Designing a minibinder for a bacterial Bro-N domain-containing protein

This site on the Bro-N domain-containing protein poses a mixed chemical problem. Exposed aromatic and aliphatic side chains lie among arginines, lysine and glutamates, so a binder has to cover greasy surface while accommodating the charges beside it. The structures and binding effects described here are computed estimates that only experiments could confirm.

Target sequence: MERGKFEIEVNDAGNISVDIELIDGTVWLTKHEIASQFRVFVPAVTANLRTIFKSRELLEADVVKLHRFTRRKGENASIDLYNLDVIIALSFRMNGAICKEFRIWVKEKIKQPIVRHHKMHVIIQLGNTFLPC

Starting binder, 67 residues: SEEEKYEKEIKRIRELTEKVNEKRKKKGKKPIKPDGFSAKESLDYKEQGLIAKDPLKRVEEMLKELL

Structure prediction before any mutation:
């Protein structure tokens, strides 16, 4: 099953690097995976998930899917997977240094110019601002 | 065995959690509960690729930072 990639690494200076690989525009993580990436404990993730869904900030049917599997002993089991919308919502609700750094990282990404075409459109937009065409 | 490794690590996490929570109680803070999986669940989920790389090691490191 392809779930994409969402990983946050922290260097010795406390700065973060974010590695995201989308599959069909999203990623899918367990709450334990989310907690691990943000360096928070699972109960904090669980509590904030309850708040997100109770408030209807996000609708569970839109952003959660059930992953079913068979345990080694043959029992049927399942675990919830949460998409990118949930991951971002959690980062803005949870306290912690990594969540804070991730929020900064998101803000900086929003400030970057939006590229509508590949490399050529970015060049044309910037060039026309500075040079007559 | 792999299960024995998880059992030892979870036991160490419980011991660290108790020490952290003793310190937090003295400061009037709420106790923390760092992990919701058992050793057997952790092993099953690791084999399915559902738990992030080394999640118990990361929990242990976080607890040590709080001591």
């Amino acid at each position: 099953m392809e779930r994409g990639k969402f990983e946050i690494e922290v260097n010795d200076a406390g700065n973060i690097s974010v590695d995201i690989e989308l599959i069909d525009g999203t990623v899918w993580l367990t709450k334990h995976e989310i907690a691990s990436q943000f360096r928070v404990f699972v109960p904090a993730v669980t509590a904030n998930l309850r708040t997100i869904f109770k408030s209807r900030e996000l609708l569970e049917a839109d952003v959660v899917k059930l992953h079913r599997f068979t345990r080694r002993k043959g029992e049927n089991a399942s675990i919830d997977l949460y998409n990118l919308d949930v991951i971002i919502a959690l980062s803005f609700r949870m306290n912690g240094a990594i969540c804070k750094e991730f929020r900064i990282w998101v803000k900086e990404k929003i400030k970057q110019p939006i590229v509508r075409h590949h490399k050529m459109h970015v060049i044309i937009q910037l060039g026309n601002t500075f040079l007559p065409c | 065995s792999e299960e024995e490794k998880y059992e030892k690590e979870i036991k160490r996490i419980r011991e660290l959690t108790e020490k952290v929570n003793e310190k937090r109680k003295k400061k009037g803070k709420k106790p923390i509960k760092p992990d919701g999986f058992s050793a057997k669940e952790s092993l099953d989920y690791k084999e399915q690729g559902l738990i992030a790389k080394d999640p118990l090691k990361r929990v242990e490191e976080m607890l040590k930072e709080l001591l």

Each variant is compared with the parent, meaning the best design so far, which at first is the starting binder. Every change is made in the binder.

Variant 1. Would G36D, L43E and R58K be a step backward for this binder? Result: Yes, predicted binding worsens greatly, and the parent stays. In the parent, Arg58 hydrogen-bonds to target Ser36 and lies against Arg39, while binder Gly36 and Leu43 make little or no contact. The variant has no reliable pose, so its contacts are unknown and no single change can be blamed.

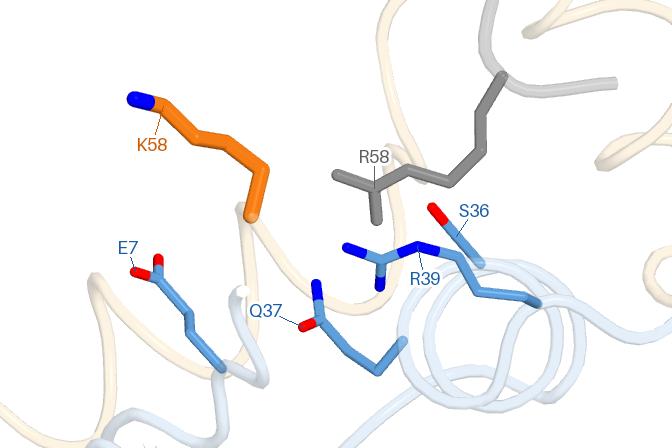
R58K laid onto the parent's pose near target Ser36, Gln37 and Arg39, with the old side chain gray, the new one orange and target residues blue. In every panel, a dashed line is a polar contact in that particular model; a bond that most other predictions lack is treated as absent in the text.

Variant 2. Does E47Y give better predicted affinity than the parent has? Result: No, poorer affinity, so the change is dropped. Binder Glu47 rests against target Arg72 and forms a salt bridge with it. The tyrosine variant cannot be placed with confidence, but a neutral ring cannot supply that charge pairing, which probably accounts for the loss.

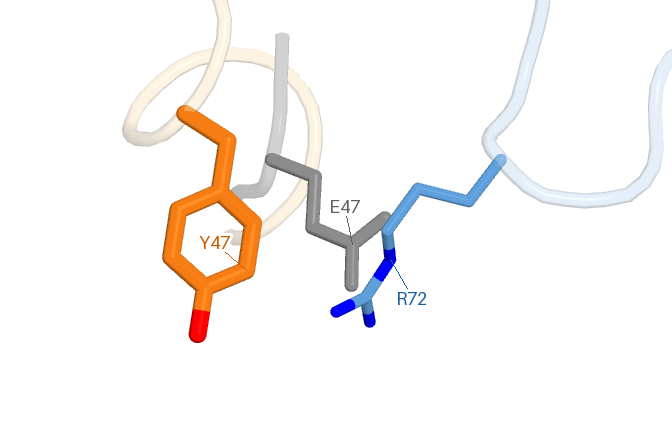
E47Y beside target Arg72.

Variant 3. If A52D went into the binder, would the modelled complex be more or less stable? Result: More stable, and this becomes the parent. Ala52, in a binder loop, only grazes target Glu33 and Gln37. Asp52 sits near the like charge of target Glu7, which does not explain a gain. The benefit may be indirect: binder Pro34 gains a backbone hydrogen bond with target Val42, and binder Asp44 and Gln48 now reach target Phe69 and His67 respectively, though some other contacts lapse.

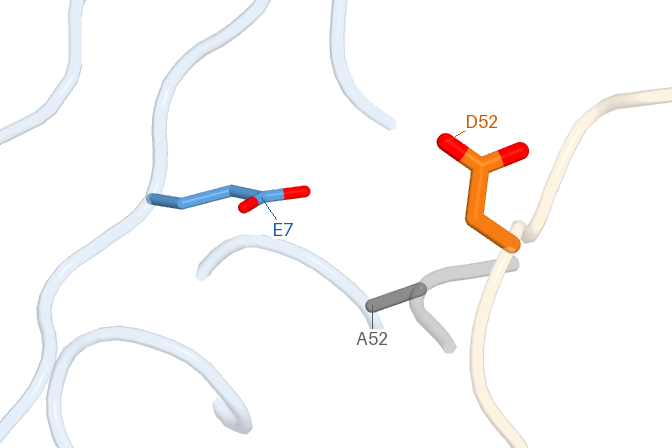
A52D and target Glu7, with the old binder laid onto the new pose.

Variant 4. D44W, L50N and P55T: keep or toss, by predicted binding? Result: Toss; binding worsens sharply, and the pose is uncertain. In the parent, Asp44 forms a salt bridge with target Arg71, Leu50 leans on target Arg3 and Ile79, and Pro55 just brushes target Ser36. Losing the acid or making the leucine polar could each be costly, but their effects are not separated.

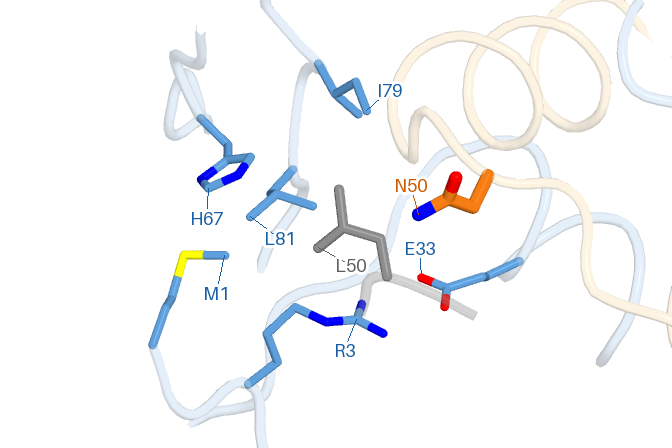
L50N laid onto the parent's pose near target Arg3, His67, Ile79 and Leu81.

Variant 5. Is the predicted effect of Q48P on affinity enhancing, neutral or detrimental? Result: Strongly detrimental, so it is discarded. Gln48, in the binder's second helix, hydrogen-bonds to target His67 and lies against both it and Phe69. No trustworthy pose emerges with proline, which lacks the side-chain amide and may also distort the helix.

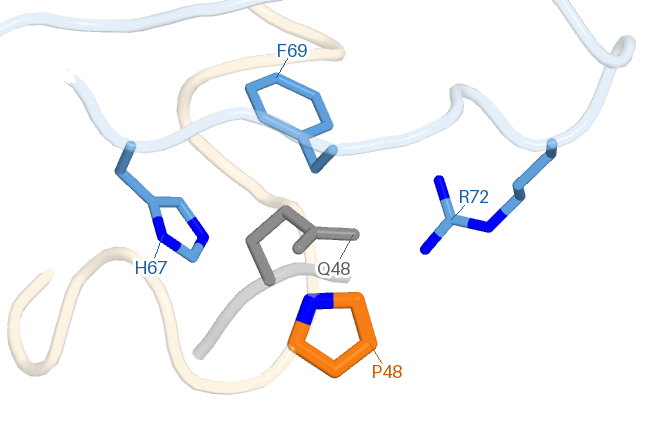
Q48P near target His67, Phe69 and Arg72.

Variant 6. Would D35E and P55F set this binder back? Result: No, they are a predicted step forward, and both enter the parent. Binder Asp35 gives up a hydrogen bond to target His32, and Glu35 only skims target Val42. In the third helix, where Pro55 hardly meets target Ser36, Phe55 spreads over His32, Ser36 and Val42. A ring covering that partly nonpolar patch is the likelier source of the gain, although neither change is tested alone.

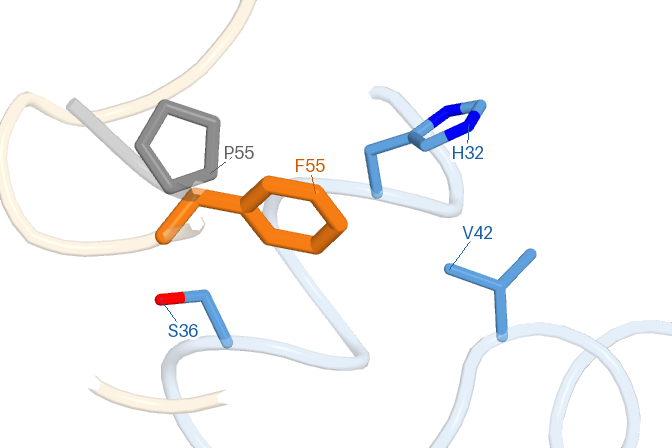
P55F with target His32, Ser36 and Val42.

Variant 7. Do K27E, K40R and Y45W improve on the parent's computed affinity? Result: Yes, affinity is better, and all three are carried forward. Binder position 27 has no lasting target contact either way. Lys40 only sits near the like charge of target Lys73, whereas Arg40 rests against it and forms a salt bridge with target Glu75, despite also nearing Arg71. Binder Trp45 keeps the tyrosine's contact with target Ile79 and trades Phe69 for His32. Elsewhere, binder Asp52 gains a hydrogen bond to target Gln37. The salt bridge and the larger ring may both contribute.

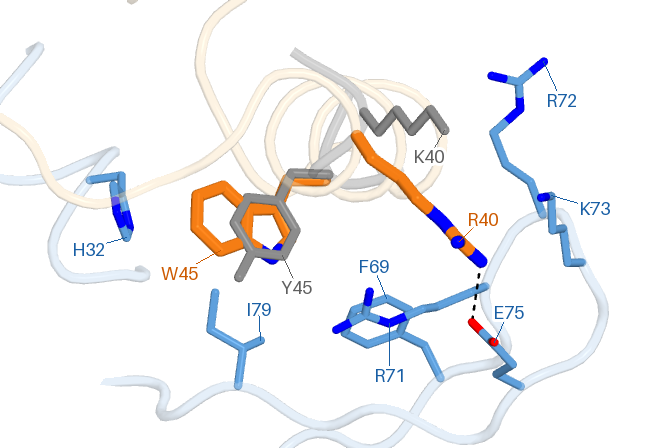
Y45W and K40R among target His32, Phe69, Arg71, Lys73, Glu75 and Ile79.

Variant 8. With P34K and F55L, would the modelled complex be more or less stable? Result: Much less stable, so the parent stands. Binder Pro34 lightly touches target Pro43, while Lys34 finds no steady partner. Binder Leu55 loses the phenylalanine's hold on target His32 and Val42 and only grazes Phe41, and the pose shifts. Leucine may be too small for the patch, or the loop may need proline's rigidity.

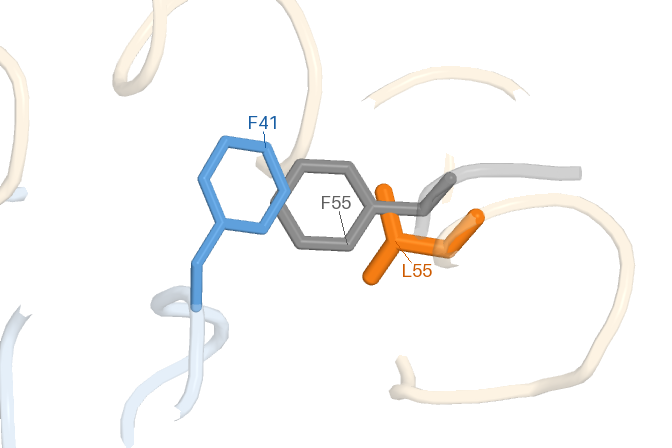
F55L and target Phe41, with the old binder laid onto the new pose.

Variant 9. K19R, W45Y and G49N: keep or toss, going by the prediction? Result: Toss; binding is far weaker. Binder position 19 stays clear of the target, and Tyr45 meets target His32 and Ile79 just as tryptophan does. Binder Asn49, however, loses the backbone hydrogen bond from Gly49 to target Arg3, making it the main suspect. The salt bridge between binder Arg40 and target Glu75 also disappears.

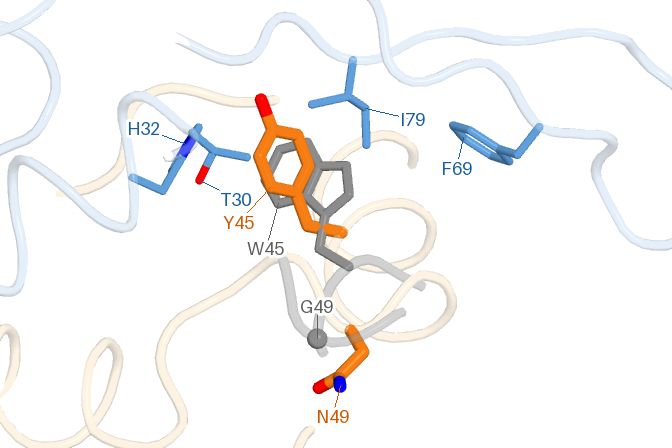
W45Y and G49N near target Thr30, His32, Phe69 and Ile79.

Variant 10. How does G49N alone affect predicted affinity: is it enhancing, neutral or detrimental? Result: Severely detrimental, and it is not kept. The backbone hydrogen bond to target Arg3 again vanishes, and binder Lys33 and Glu35 lose contact with target Pro43 and Val42 respectively. Gly49 sits in the loop just after the second helix, and glycine's small size and backbone freedom probably allow the shape this loop needs.

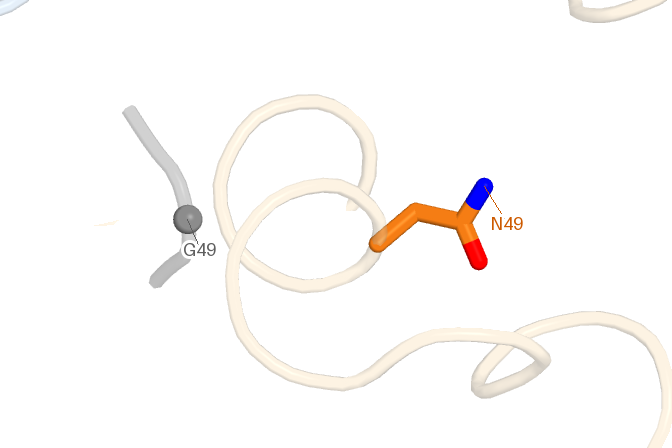
G49N with the old binder laid onto the new pose and no target residue close enough to draw.

Variant 11. Would L66A be a step backward? Result: Yes, predicted binding worsens, so leucine stays. Leu66, near the end of the binder's third helix, lies against target Phe41, whereas alanine makes no lasting contact. The shorter side chain presumably leaves part of that ring uncovered. Farther off, binder Arg40 and Asp52 lose their links to target Glu75 and Gln37 respectively.

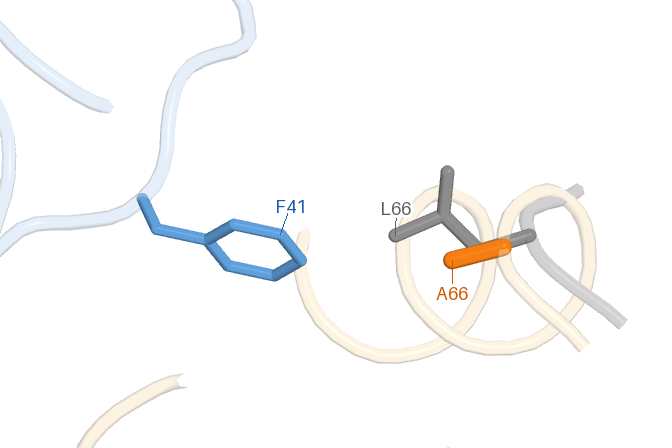
L66A beside target Phe41.

Variant 12. Do K19R and G49N give better predicted affinity than the parent has? Result: No, far poorer affinity, with no dependable pose, and both are dropped. Binder Lys19 has no steady target contact to lose, while Gly49 makes the backbone hydrogen bond to target Arg3. Since G49N causes a large loss alone, it is probably responsible here too.

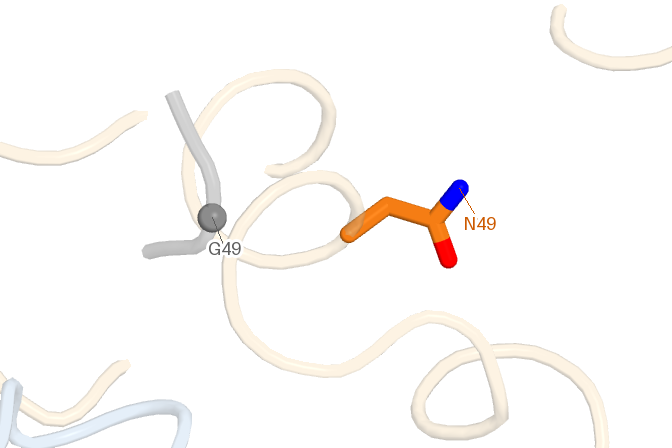
G49N laid onto the parent's pose, with no target residue close enough to draw.

Variant 13. If E35M, F55Y and R58K went in, would the computed complex be more or less stable? Result: Less stable, so the parent is retained. Binder Met35 only brushes target Val42 and Pro43, where glutamate rests firmly on Val42. Binder Tyr55 keeps Val42 but exchanges target His32 for Ser36, and Lys58 reproduces the arginine's contacts with target Ser36 and Arg39. The altered packing may matter, as may the loss of binder Arg40's salt bridge to target Glu75.

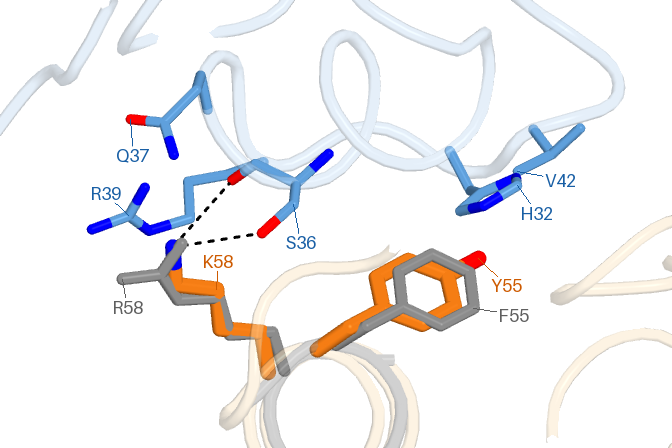
R58K and F55Y near target His32, Ser36, Arg39 and Val42.

Variant 14. G49W and I51N: keep or toss, on predicted binding? Result: Toss; binding falls steeply, and the binder cannot be reliably positioned. In the parent's loop, Gly49 bonds through its backbone to target Arg3, and Ile51 lies against target His32. A bulky ring plausibly disturbs the loop, while asparagine removes a nonpolar partner for the histidine. Either could be at fault.

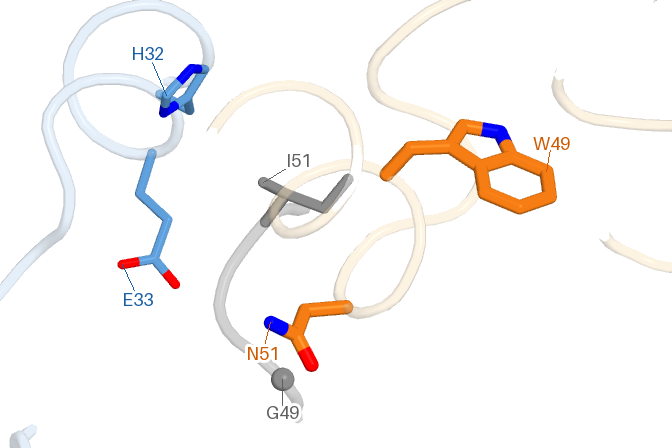
I51N and G49W laid onto the parent's pose near target His32 and Glu33.

Variant 15. Is the computed effect of E35K with L66Y enhancing, neutral or detrimental? Result: Heavily detrimental, and neither is adopted. Binder Lys35 loses the glutamate's contact with target Val42, while Tyr66 still meets target Phe41. Binder Leu50 also loses a backbone hydrogen bond to target Thr30, and binder Ile51 leaves target His32. Reversing the charge may unsettle the binder, but the contacts do not explain so large a drop.

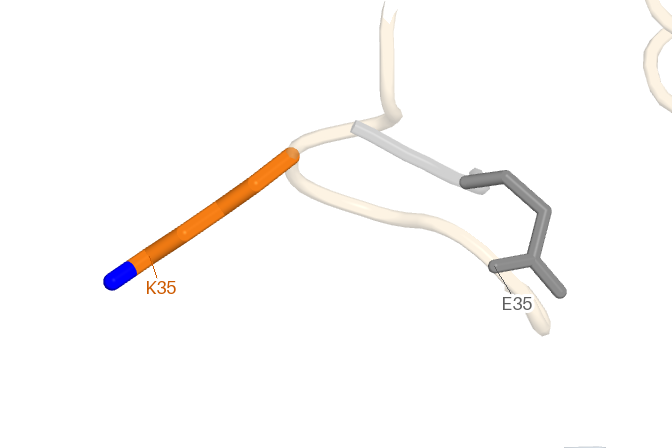
E35K with the old binder laid onto the new pose and no target residue close enough to draw.

Variant 16. Would K33Q, R40L and E47A move this binder backward? Result: Yes, predicted binding is much worse, and the parent remains. In the parent, Lys33 rests on target Pro43, while Arg40 and Glu47 form salt bridges with target Glu75 and Arg72 respectively. The variant's pose is unresolved, but leucine and alanine cannot pair with those charges, which is a likely cause.

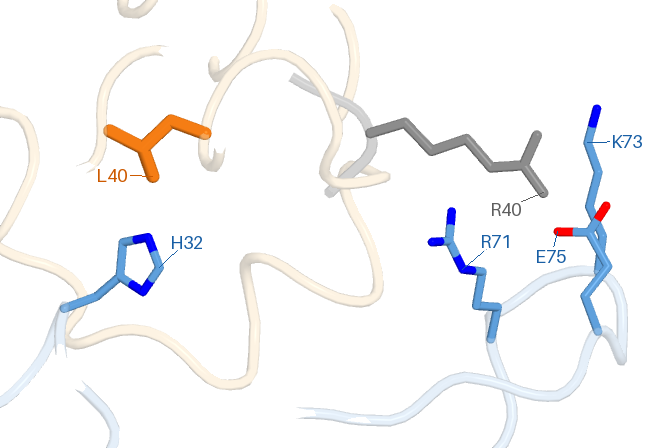
R40L laid onto the parent's pose near target Arg71, Lys73 and Glu75.

Variant 17. Do W45Y and M62Q give better modelled affinity than the parent has? Result: No, poorer affinity, so both are left out. Binder Tyr45 keeps target Ile79 but moves from His32 to Phe69. Binder Gln62 retains methionine's contacts with target Arg39, Val40 and Phe41 and adds a hydrogen bond to the Arg39 backbone. That bond may not repay putting a polar amide on greasy surface, though the smaller ring and the loss of binder Arg40's salt bridge could also count.

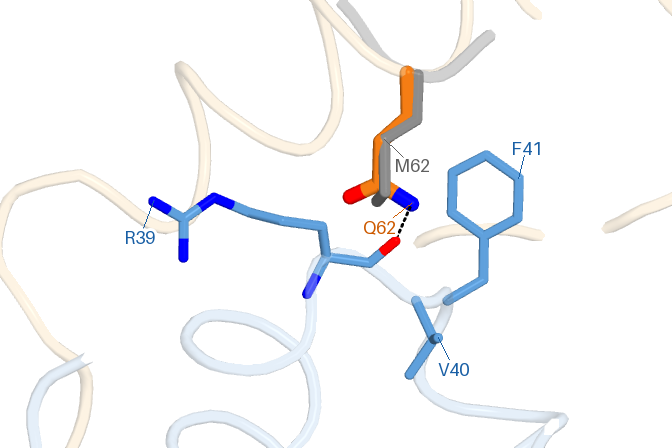
M62Q with target Arg39, Val40 and Phe41.

Variant 18. With I51N, F55S and M62Q, would the predicted complex be more or less stable? Result: Far less stable, with no credible pose, so the parent holds. Its Ile51 and Phe55 both meet target His32, Phe55 also covers Val42, and Met62 spans target Arg39 to Phe41. All three become polar, which probably strips away too much hydrophobic packing.

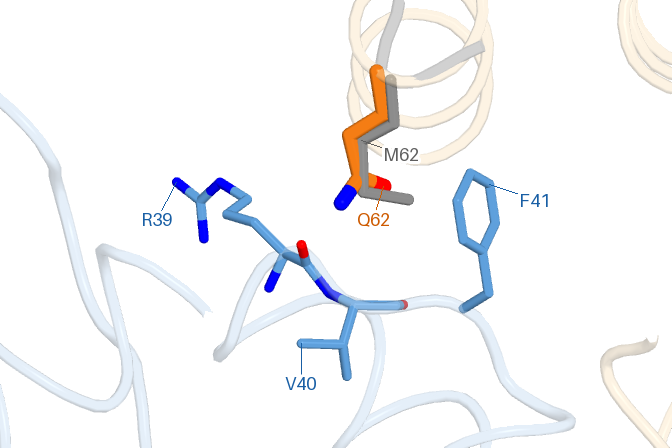
M62Q laid onto the parent's pose near target Arg39, Val40 and Phe41.

Variant 19. R40P, D52Q and F55Y: keep or toss, by computed binding? Result: Toss; binding is far worse and the pose is in doubt. In the parent, Arg40 pairs with target Glu75, Asp52 hydrogen-bonds to target Ser36 and Gln37, and Phe55 covers target His32 and Val42. Proline removes the charge pair and may disturb the second helix, but the other changes could share the blame.

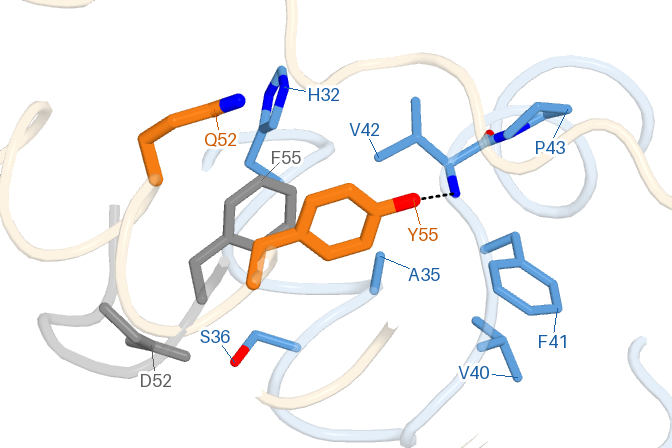
F55Y and D52Q near target His32, Ser36, Phe41 and Val42.

The best design overall is variant 7, which carries K27E, D35E, K40R, Y45W, A52D and P55F. It is predicted to bind far better than the starting binder, and its interface is modelled with confidence.

Final sequence: SEEEKYEKEIKRIRELTEKVNEKRKKEGKKPIKPEGFSARESLDWKEQGLIDKDFLKRVEEMLKELL

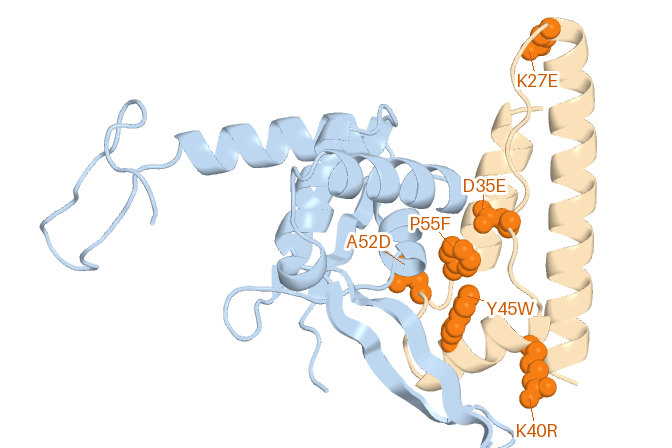
The final complex, with the target pale blue, the binder pale orange and side chains that differ from the start as orange spheres.

For this target, the predictions favor nonpolar cover on two patches. Target Phe41 is surrounded by binder Ile32, Val59, Met62, Leu63 and Leu66. Target His32 is met by binder Phe37, Trp45, Ile51 and Phe55, with Trp45 also reaching target Ile79 and Phe55 reaching Val42. Large hydrophobic side chains suit these positions, although most of that evidence comes from combined changes.

The predictions also favor matched charges: acids at binder positions 44 and 47 for target Arg71 and Arg72, and arginine at 40 for target Glu75. Binder Asp52 and Arg58 supply hydrogen bonds around target Ser36. In between, binder Gln48 rests on target Phe69, while Gly49 and Leu50 bond through their backbones to target Arg3 and Thr30.

The clearest things to avoid, each predicted to weaken binding as a single change, are asparagine in place of binder Gly49, proline at 48, tyrosine in place of the acid at 47, and alanine at 66. More tentatively, the predictions discourage making the hydrophobic positions smaller or more polar.